Mutating a minibinder against a cyanobacterial DUF2442 protein

The target is a DUF2442 domain-containing protein from Cyanobacterium, possibly a single domain of it.

Target sequence: MSILVDLRVKNVIIDDDDLAVEIMNGRTIKAPLACFPRLFNVSKQQLNNWQICGRGYGIHWEEIDEDISVEGLLRGAISPDYKKQ

The starting design is a helical minibinder of 72 residues: PSKAEIEKRLDEIEAQVKKGKRGQFLPMVDIADAMGLEGIIEEILRDIDSSYDKKRIQLKRVSILREELAKQ

This is the structural model for those sequences.
């Protein structure tokens, strides 16, 4: 069943607080930008300059030097750079 | 892509990682895919969200991909 196993990124939608990743299987995964310090601390223009990469399984920001995987988003992983305060 | 093209891309990635770039995991997934290395793809994708020492891990993955390339 290719739809259920197709975890490639279809689209990325970024607002002030959240990263929303649309998956080819019809799911959308939302995560707070605060969970990704490198994404949280840059301009919206830089955030919108993303690329689908890694055979469709990830999102790459060349200008910010950051990668996010769909598998990581599904597990609820947060950036290792995140610090609780 | 040819063996020489893959070697050139790995050289470029390694140079970027040595300069402190940490976002080369997904480019390496694309290389692993071009080489047909499905198991390595999955490993690299997991490295993105589970590693704190991204420089060391990325250099390790470059080395592994070079070894696999040498096997053709």
């Amino acid at each position: 069943m290719s739809i259920l196993v197709d975890l490639r990124v279809k689209n990325v939608i970024i607002d002030d607080d959240d990263l929303a990743v649309e998956i080819m299987n019809g799911r959308t995964i939302k995560a707070p930008l605060a969970c990704f310090p490198r994404l949280f601390n840059v301009s919206k223009q830089q955030l919108n300059n993303w690329q689908i990469c890694g055979r469709g399984y990830g999102i790459h920001w060349e200008e910010i030097d950051e990668d996010i995987s769909v598998e990581g988003l599904l597990r609820g992983a947060i950036s290792p750079d995140y610090k609780k305060q | 892509p040819s063996k020489a093209e893959i070697e050139k891309r790995l050289d470029e990635i390694e140079a970027q990682v040595k300069k402190g770039k940490r976002g080369q995991f997904l480019p390496m997934v694309d290389i692993a895919d071009a080489m047909g290395l499905e198991g390595i793809i999955e490993e690299i994708l997991r490295d993105i969200d589970s590693s704190y020492d991204k420089k060391r891990i990325q250099l390790k993955r470059v080395s592994i991909l070079r070894e696999e390339l040498a096997k053709q």

The site on the target takes in strand residues C53, Y57 to H60 and D65 to S69, a loop carrying G54 and R55, helical R38, and much of the stretch from E71 to K84. Nothing here has been measured: every structure and outcome comes from a computational prediction. Each variant mutates the incumbent, meaning the best binder design so far.

Variant 1 is I48K. Binder I48, in helix 3, rests against target D67. What is the predicted consequence for binding?

Result: A large decline. The variant cannot be placed reliably on the target, so its contacts are unknown. A charged side chain is probably a poor substitute for isoleucine's nonpolar bulk here.

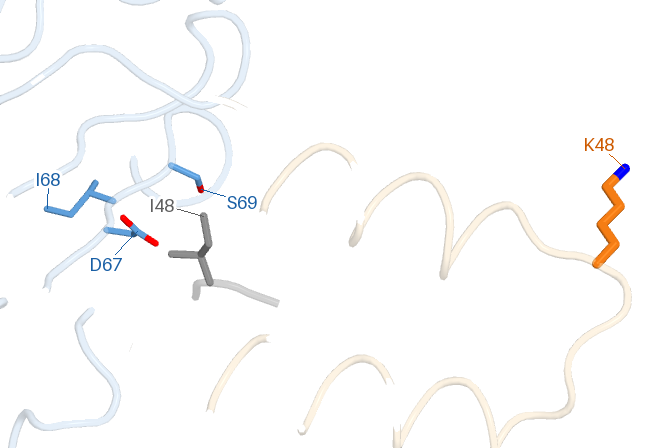
I48K laid onto the earlier pose, with the old side chain gray, the new one orange, and target D67, I68 and S69 blue. These views use one predicted model apiece and draw its polar contacts as dashes; the text goes by what most predictions agree on, which may be fewer bonds.

Variant 2 is D49Q. Binder D49, in helix 3, touches target G72 and A77, hydrogen-bonds to the G72 backbone and forms a salt bridge with R75. How would you characterise the modelled outcome?

Result: Improved predicted binding, and D49Q is carried forward. Glutamine gives up the salt bridge but lies against target I68 and G72 and hydrogen-bonds to the S69 side chain and the S69 and A77 backbones. Binder L45 also gains a backbone bond to target S69. Glutamine's longer reach and ability to donate hydrogen bonds likely suit this patch.

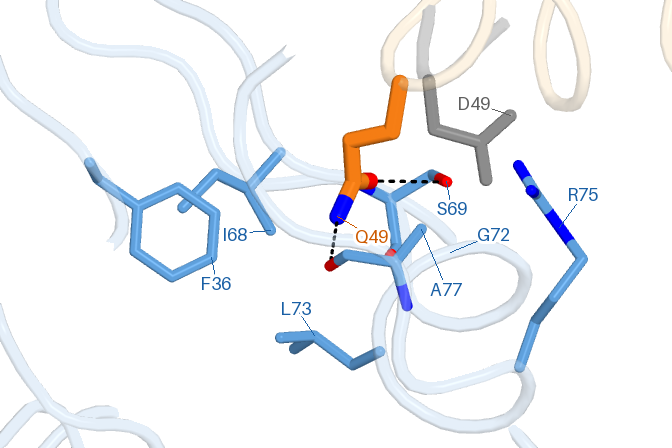
D49Q with target I68, S69, G72, R75 and A77.

Variant 3, Q49Y, replaces that glutamine, bonded to target S69 and A77, with tyrosine. Is the association expected to weaken or strengthen?

Result: It weakens in the model. Tyrosine still touches target G72 and A77, but keeps only the hydrogen bond to the S69 backbone, and binder L45 loses its bond. The ring apparently cannot reproduce the amide's network.

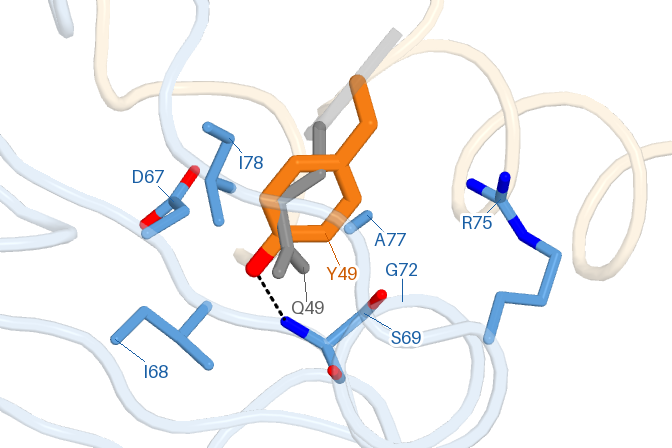
Q49Y with target S69, G72 and A77.

Variant 4 is L26R/R46N. Binder L26, in helix 2, nestles among target C53, G54, G58, I59, H60 and D67. Binder R46, in helix 3, pairs with target E71 but sits near the like charge of R75. Is this predicted to be a poorer binder than the incumbent?

Result: Yes, far poorer by prediction, with no dependable docked arrangement. Burying arginine in leucine's place is a plausible cause, but the two mutations are not separated.

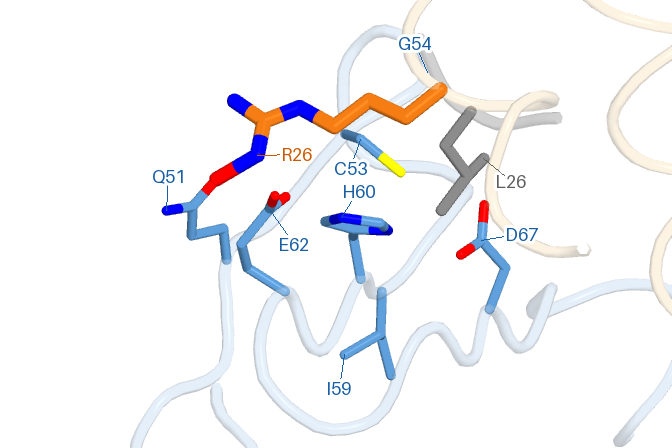
L26R with target C53, G54, H60 and D67.

Variant 5 is G23R. Binder G23, in the loop before helix 2, makes a backbone hydrogen bond to target D65. What is the computed effect on binding?

Result: Essentially none, and the incumbent stays. The new arginine keeps the backbone bond and forms salt bridges with target E66 and D81, close to the positive R38. Neighbouring binder R22 loses its own bridge to target E66, so one arginine may simply take over from the other.

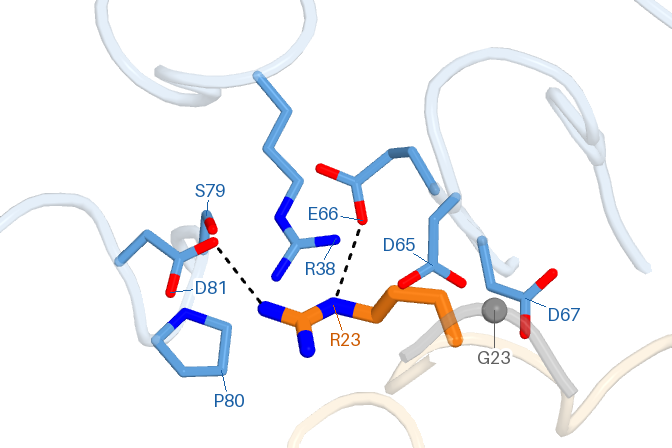
G23R with target R38, D65, E66, D67 and D81.

Variant 6 is A34D/R46H. Binder A34, in helix 2, has no consistent target contact, while R46 lies by target E71 and R75. How does predicted binding fare?

Result: It is greatly improved in the model, and both mutations join D49Q in the incumbent. Binder D34 forms a salt bridge with target R55, as binder D30 now does too. Histidine touches and hydrogen-bonds to both target E71 and R75. Added attraction at R55 and relief of repulsion at R75 may both contribute, though neither mutation is tested alone.

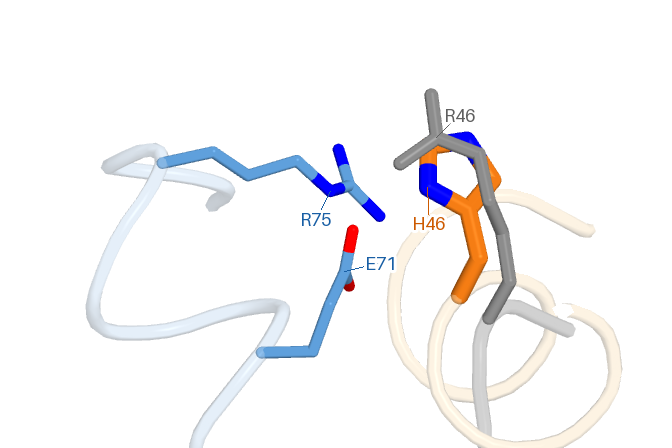
R46H with target E71 and R75.

Variant 7 is D30E/D33S. Both aspartates sit in binder helix 2 and form salt bridges with target R55. Does the modelled association weaken or strengthen?

Result: Neither, by prediction, so the incumbent stays. Both bridges go: the glutamate leans on target G54 and R55 and bonds to the G54 backbone, while the serine only grazes R55. Binder D34 may supply enough negative charge to compensate.

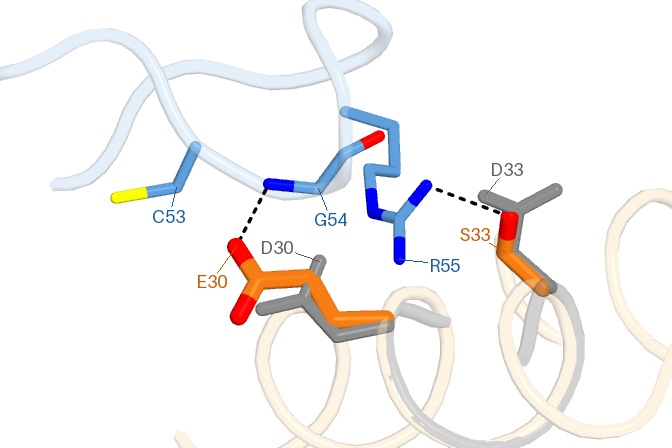
D30E/D33S with target C53, G54 and R55.

Variant 8 is S51I. Binder S51, in the loop after helix 3, only brushes target P80. Should we expect a poorer binder than the incumbent?

Result: Yes, a far poorer one is predicted. Isoleucine finds no lasting contact, the binder shifts on the target, and binder D30 and D34 lose their bridges to target R55. Local contacts do not explain this; the serine may help shape the end of the helix.

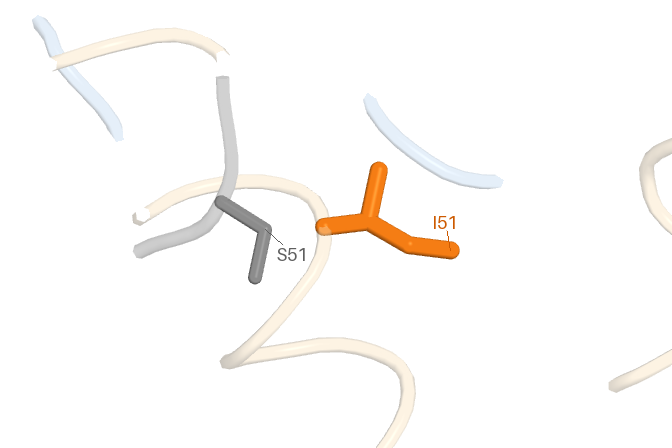
S51I with the old binder laid onto the new pose and no target residue near enough to draw.

Variant 9 is F25A/S51A. Binder F25, in helix 2, makes only glancing contact with target D67, as binder S51 does with target P80. What is the predicted consequence for binding?

Result: A large decline. Binder A25 makes a backbone bond to target D67, and binder A51 has no regular partner. Salt bridges from binder R22 to target E66 and binder D30 to target R55 disappear. This variant alone cannot apportion the blame.

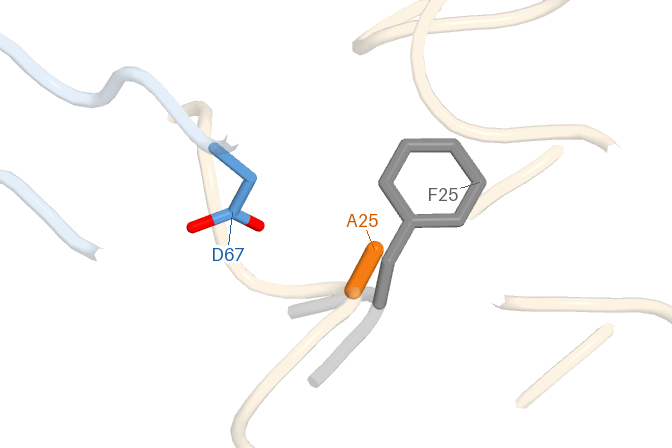
F25A with target D67.

Variant 10 is D30E alone. Binder D30 holds target R55 through hydrogen bonds and a salt bridge. How would you characterise the computed outcome?

Result: Predicted binding is about unchanged, and D30 stays. Glutamate again bonds to the target G54 backbone and touches G54 and R55, which seems a fair exchange for the lost bridge.

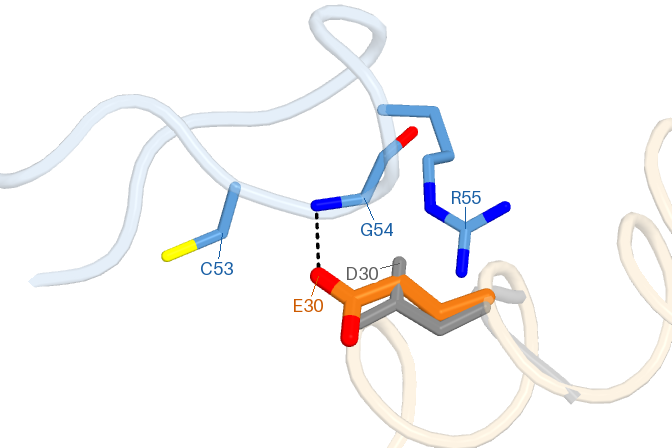
D30E with target C53, G54 and R55.

Variant 11 is R9K/F25A. Binder R9, in helix 1, has no persistent target contact, and F25 skims target D67. Is the association predicted to weaken or strengthen?

Result: It weakens greatly in the model. The lysine likewise finds no target partner. The binder moves, gaining contacts with target H60 and D67, while its R22 and G23 lose contacts with target R38, E66 and D65. Suspicion falls on F25A, shared with variant 9.

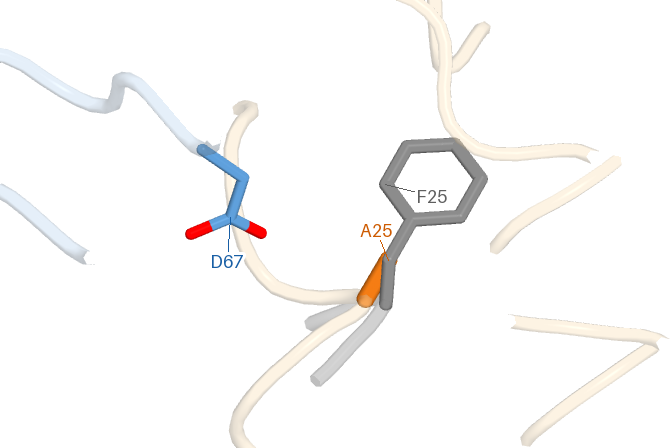
The F25A mutation of R9K/F25A with target D67.

Variant 12 is F25A alone, removing a ring that scarcely reaches target D67. Is this modelled as a poorer binder than the incumbent?

Result: Yes, far poorer by prediction, so F25A could account for variants 9 and 11 by itself. Alanine's backbone bonds to target D67, but the links from binder R22 to target E66 and binder G23 to target D65 are lost. The ring probably supports the binder's own structure, positioning the adjacent loop.

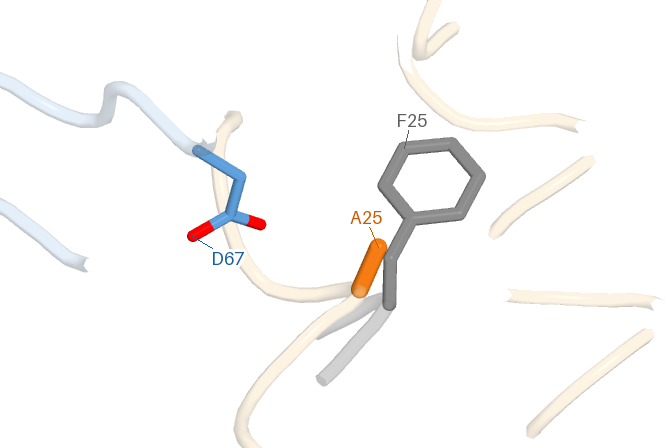
The single mutation F25A with target D67.

Variant 13 is H46K. Binder H46 hydrogen-bonds to target E71 and R75. What is the expected effect on binding?

Result: A predicted decline. Lysine touches only target E71 and makes none of those bonds. Like the original arginine, it brings positive charge toward target R75, which may be why the largely neutral histidine outperforms both.

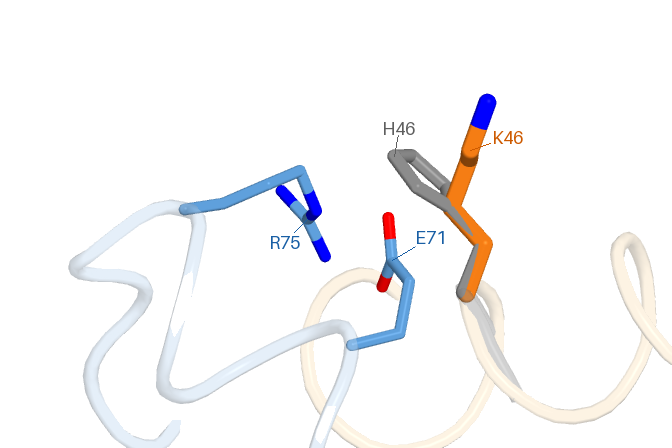
H46K with target E71 and R75.

Variant 14 is G23S. Binder G23 meets target D65 through its backbone. How does modelled binding fare?

Result: It is computed to be about the same, and glycine stays. Serine keeps the backbone bond, adds a side-chain bond to target D65 and touches E66. As with G23R, extra contacts bring no clear benefit, suggesting that the backbone matters most here.

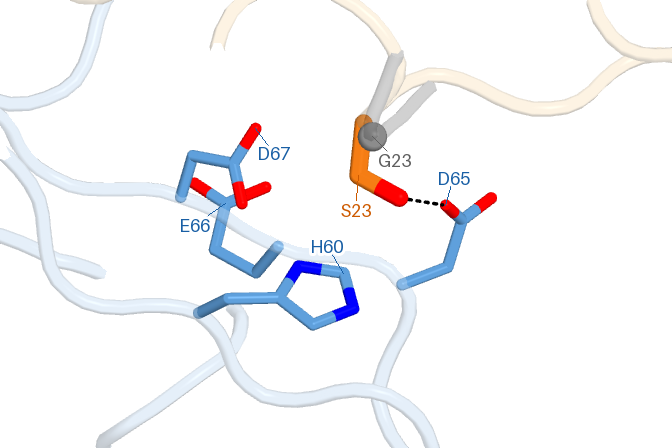
G23S with target H60, D65, E66 and D67.

Variant 15 is F25N/H46K. Binder F25 lightly contacts target D67, and binder H46 bonds to target E71 and R75. Does the computed association weaken or strengthen?

Result: It is predicted to weaken greatly. Both new residues make only marginal contact. Binder R22 loses its bridge to target E66, and binder Q49 its bonds to the target S69 and A77 backbones. The drop is larger than for H46K alone, again implying a role for the phenylalanine ring.

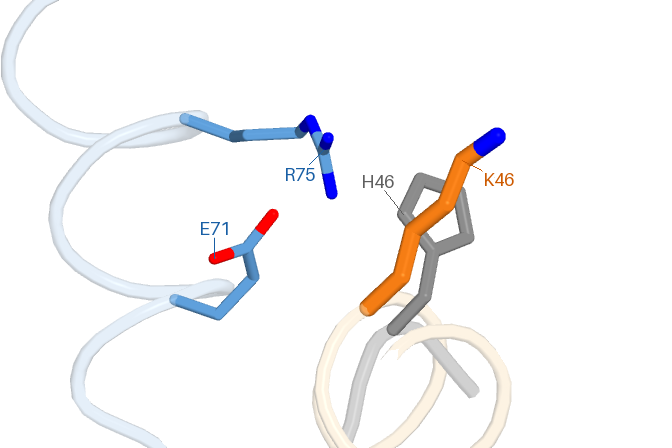
The H46K mutation of F25N/H46K with target E71 and R75.

Variant 16 is I48T. Binder I48 now sits against target D67 and I68. Is a poorer binder than the incumbent predicted?

Result: Yes, far poorer in the model. The binder repositions, leaving threonine just within reach of target S69 and R75. Binder L45 loses its bond to target S69, and binder D30 its bridge to target R55. Threonine is branched like isoleucine, but is probably too small and polar to seat the helix.

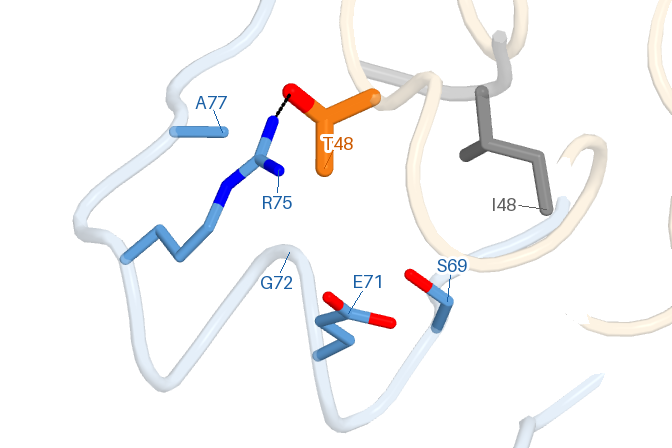
I48T with the old binder laid onto the new pose, showing target S69, E71, G72, R75 and A77.

Variant 17 is L26H. In the incumbent, binder L26 fits against target C53, G54, G58 and D67. What is the modelled consequence for binding?

Result: A predicted decline. Histidine keeps those neighbours and adds a hydrogen bond to target D67, while binder D30 loses one to the target R55 backbone. The contacts explain little, but a preference for a nonpolar side chain would fit both this result and variant 4.

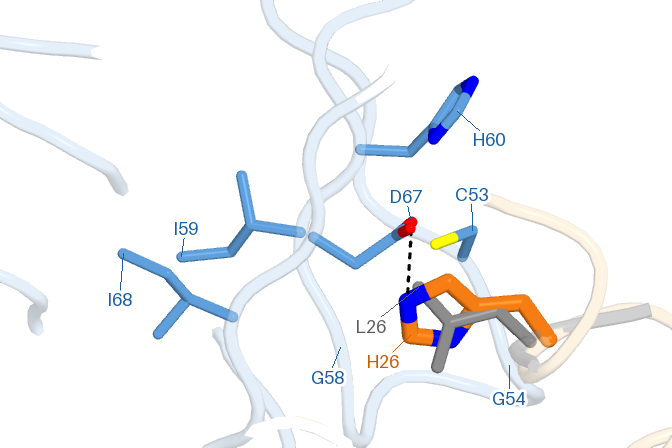
L26H with target C53, G54, G58 and D67.

Variant 18 is D33A/I48A. Binder D33 forms a salt bridge with target R55, and binder I48 presses on target D67 and I68. How would you characterise the predicted outcome?

Result: Greatly impaired binding in the model. Binder A33 touches target R55 without a bridge, binder A48 hardly reaches target D67 and S69, and binder Q49 loses its bond to the S69 side chain. Since variant 7 tolerates losing D33 and the other I48 replacements fare badly, I48A is the likelier cause.

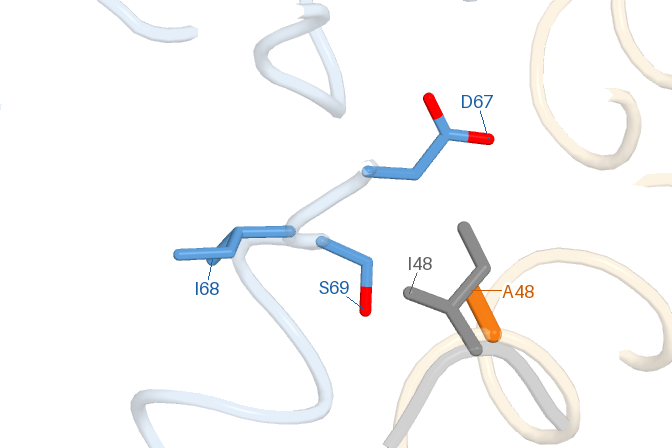
I48A with target D67, I68 and S69.

The best design is variant 6, which carries A34D/R46H/D49Q and is predicted to bind far better than the start, with a confidently modelled interface.

Final sequence: PSKAEIEKRLDEIEAQVKKGKRGQFLPMVDIADDMGLEGIIEEILHDIQSSYDKKRIQLKRVSILREELAKQ

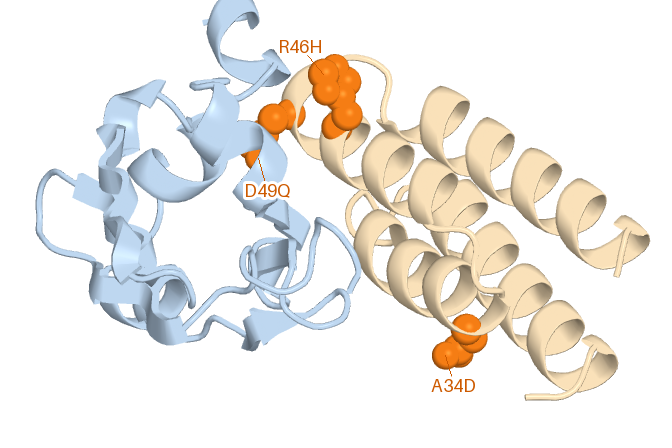
The whole final complex, with the target pale blue, the binder pale orange and the side chains of A34D/R46H/D49Q as orange spheres.

The predictions favor a binder with nonpolar side chains at its positions 26 and 48: leucine against target C53, G54 and G58, and isoleucine against target D67 and I68. Beside these they favor glutamine at 49, bonding to target S69 and A77, and histidine at 46, spanning target E71 and R75. Acidic residues at binder positions 30, 33 and 34 surround target R55, with some latitude at 30 and 33. Binder R22 pairs with target E66 and D81, while position 23 offers its backbone to target D65 and accepts glycine, serine or arginine.

They disfavor positive charge at binder position 46, tyrosine at 49, polar or charged replacements at 26, and smaller or charged ones at 48. They also argue against removing the ring of binder F25 or putting isoleucine at 51, even though both positions make little direct contact with the target.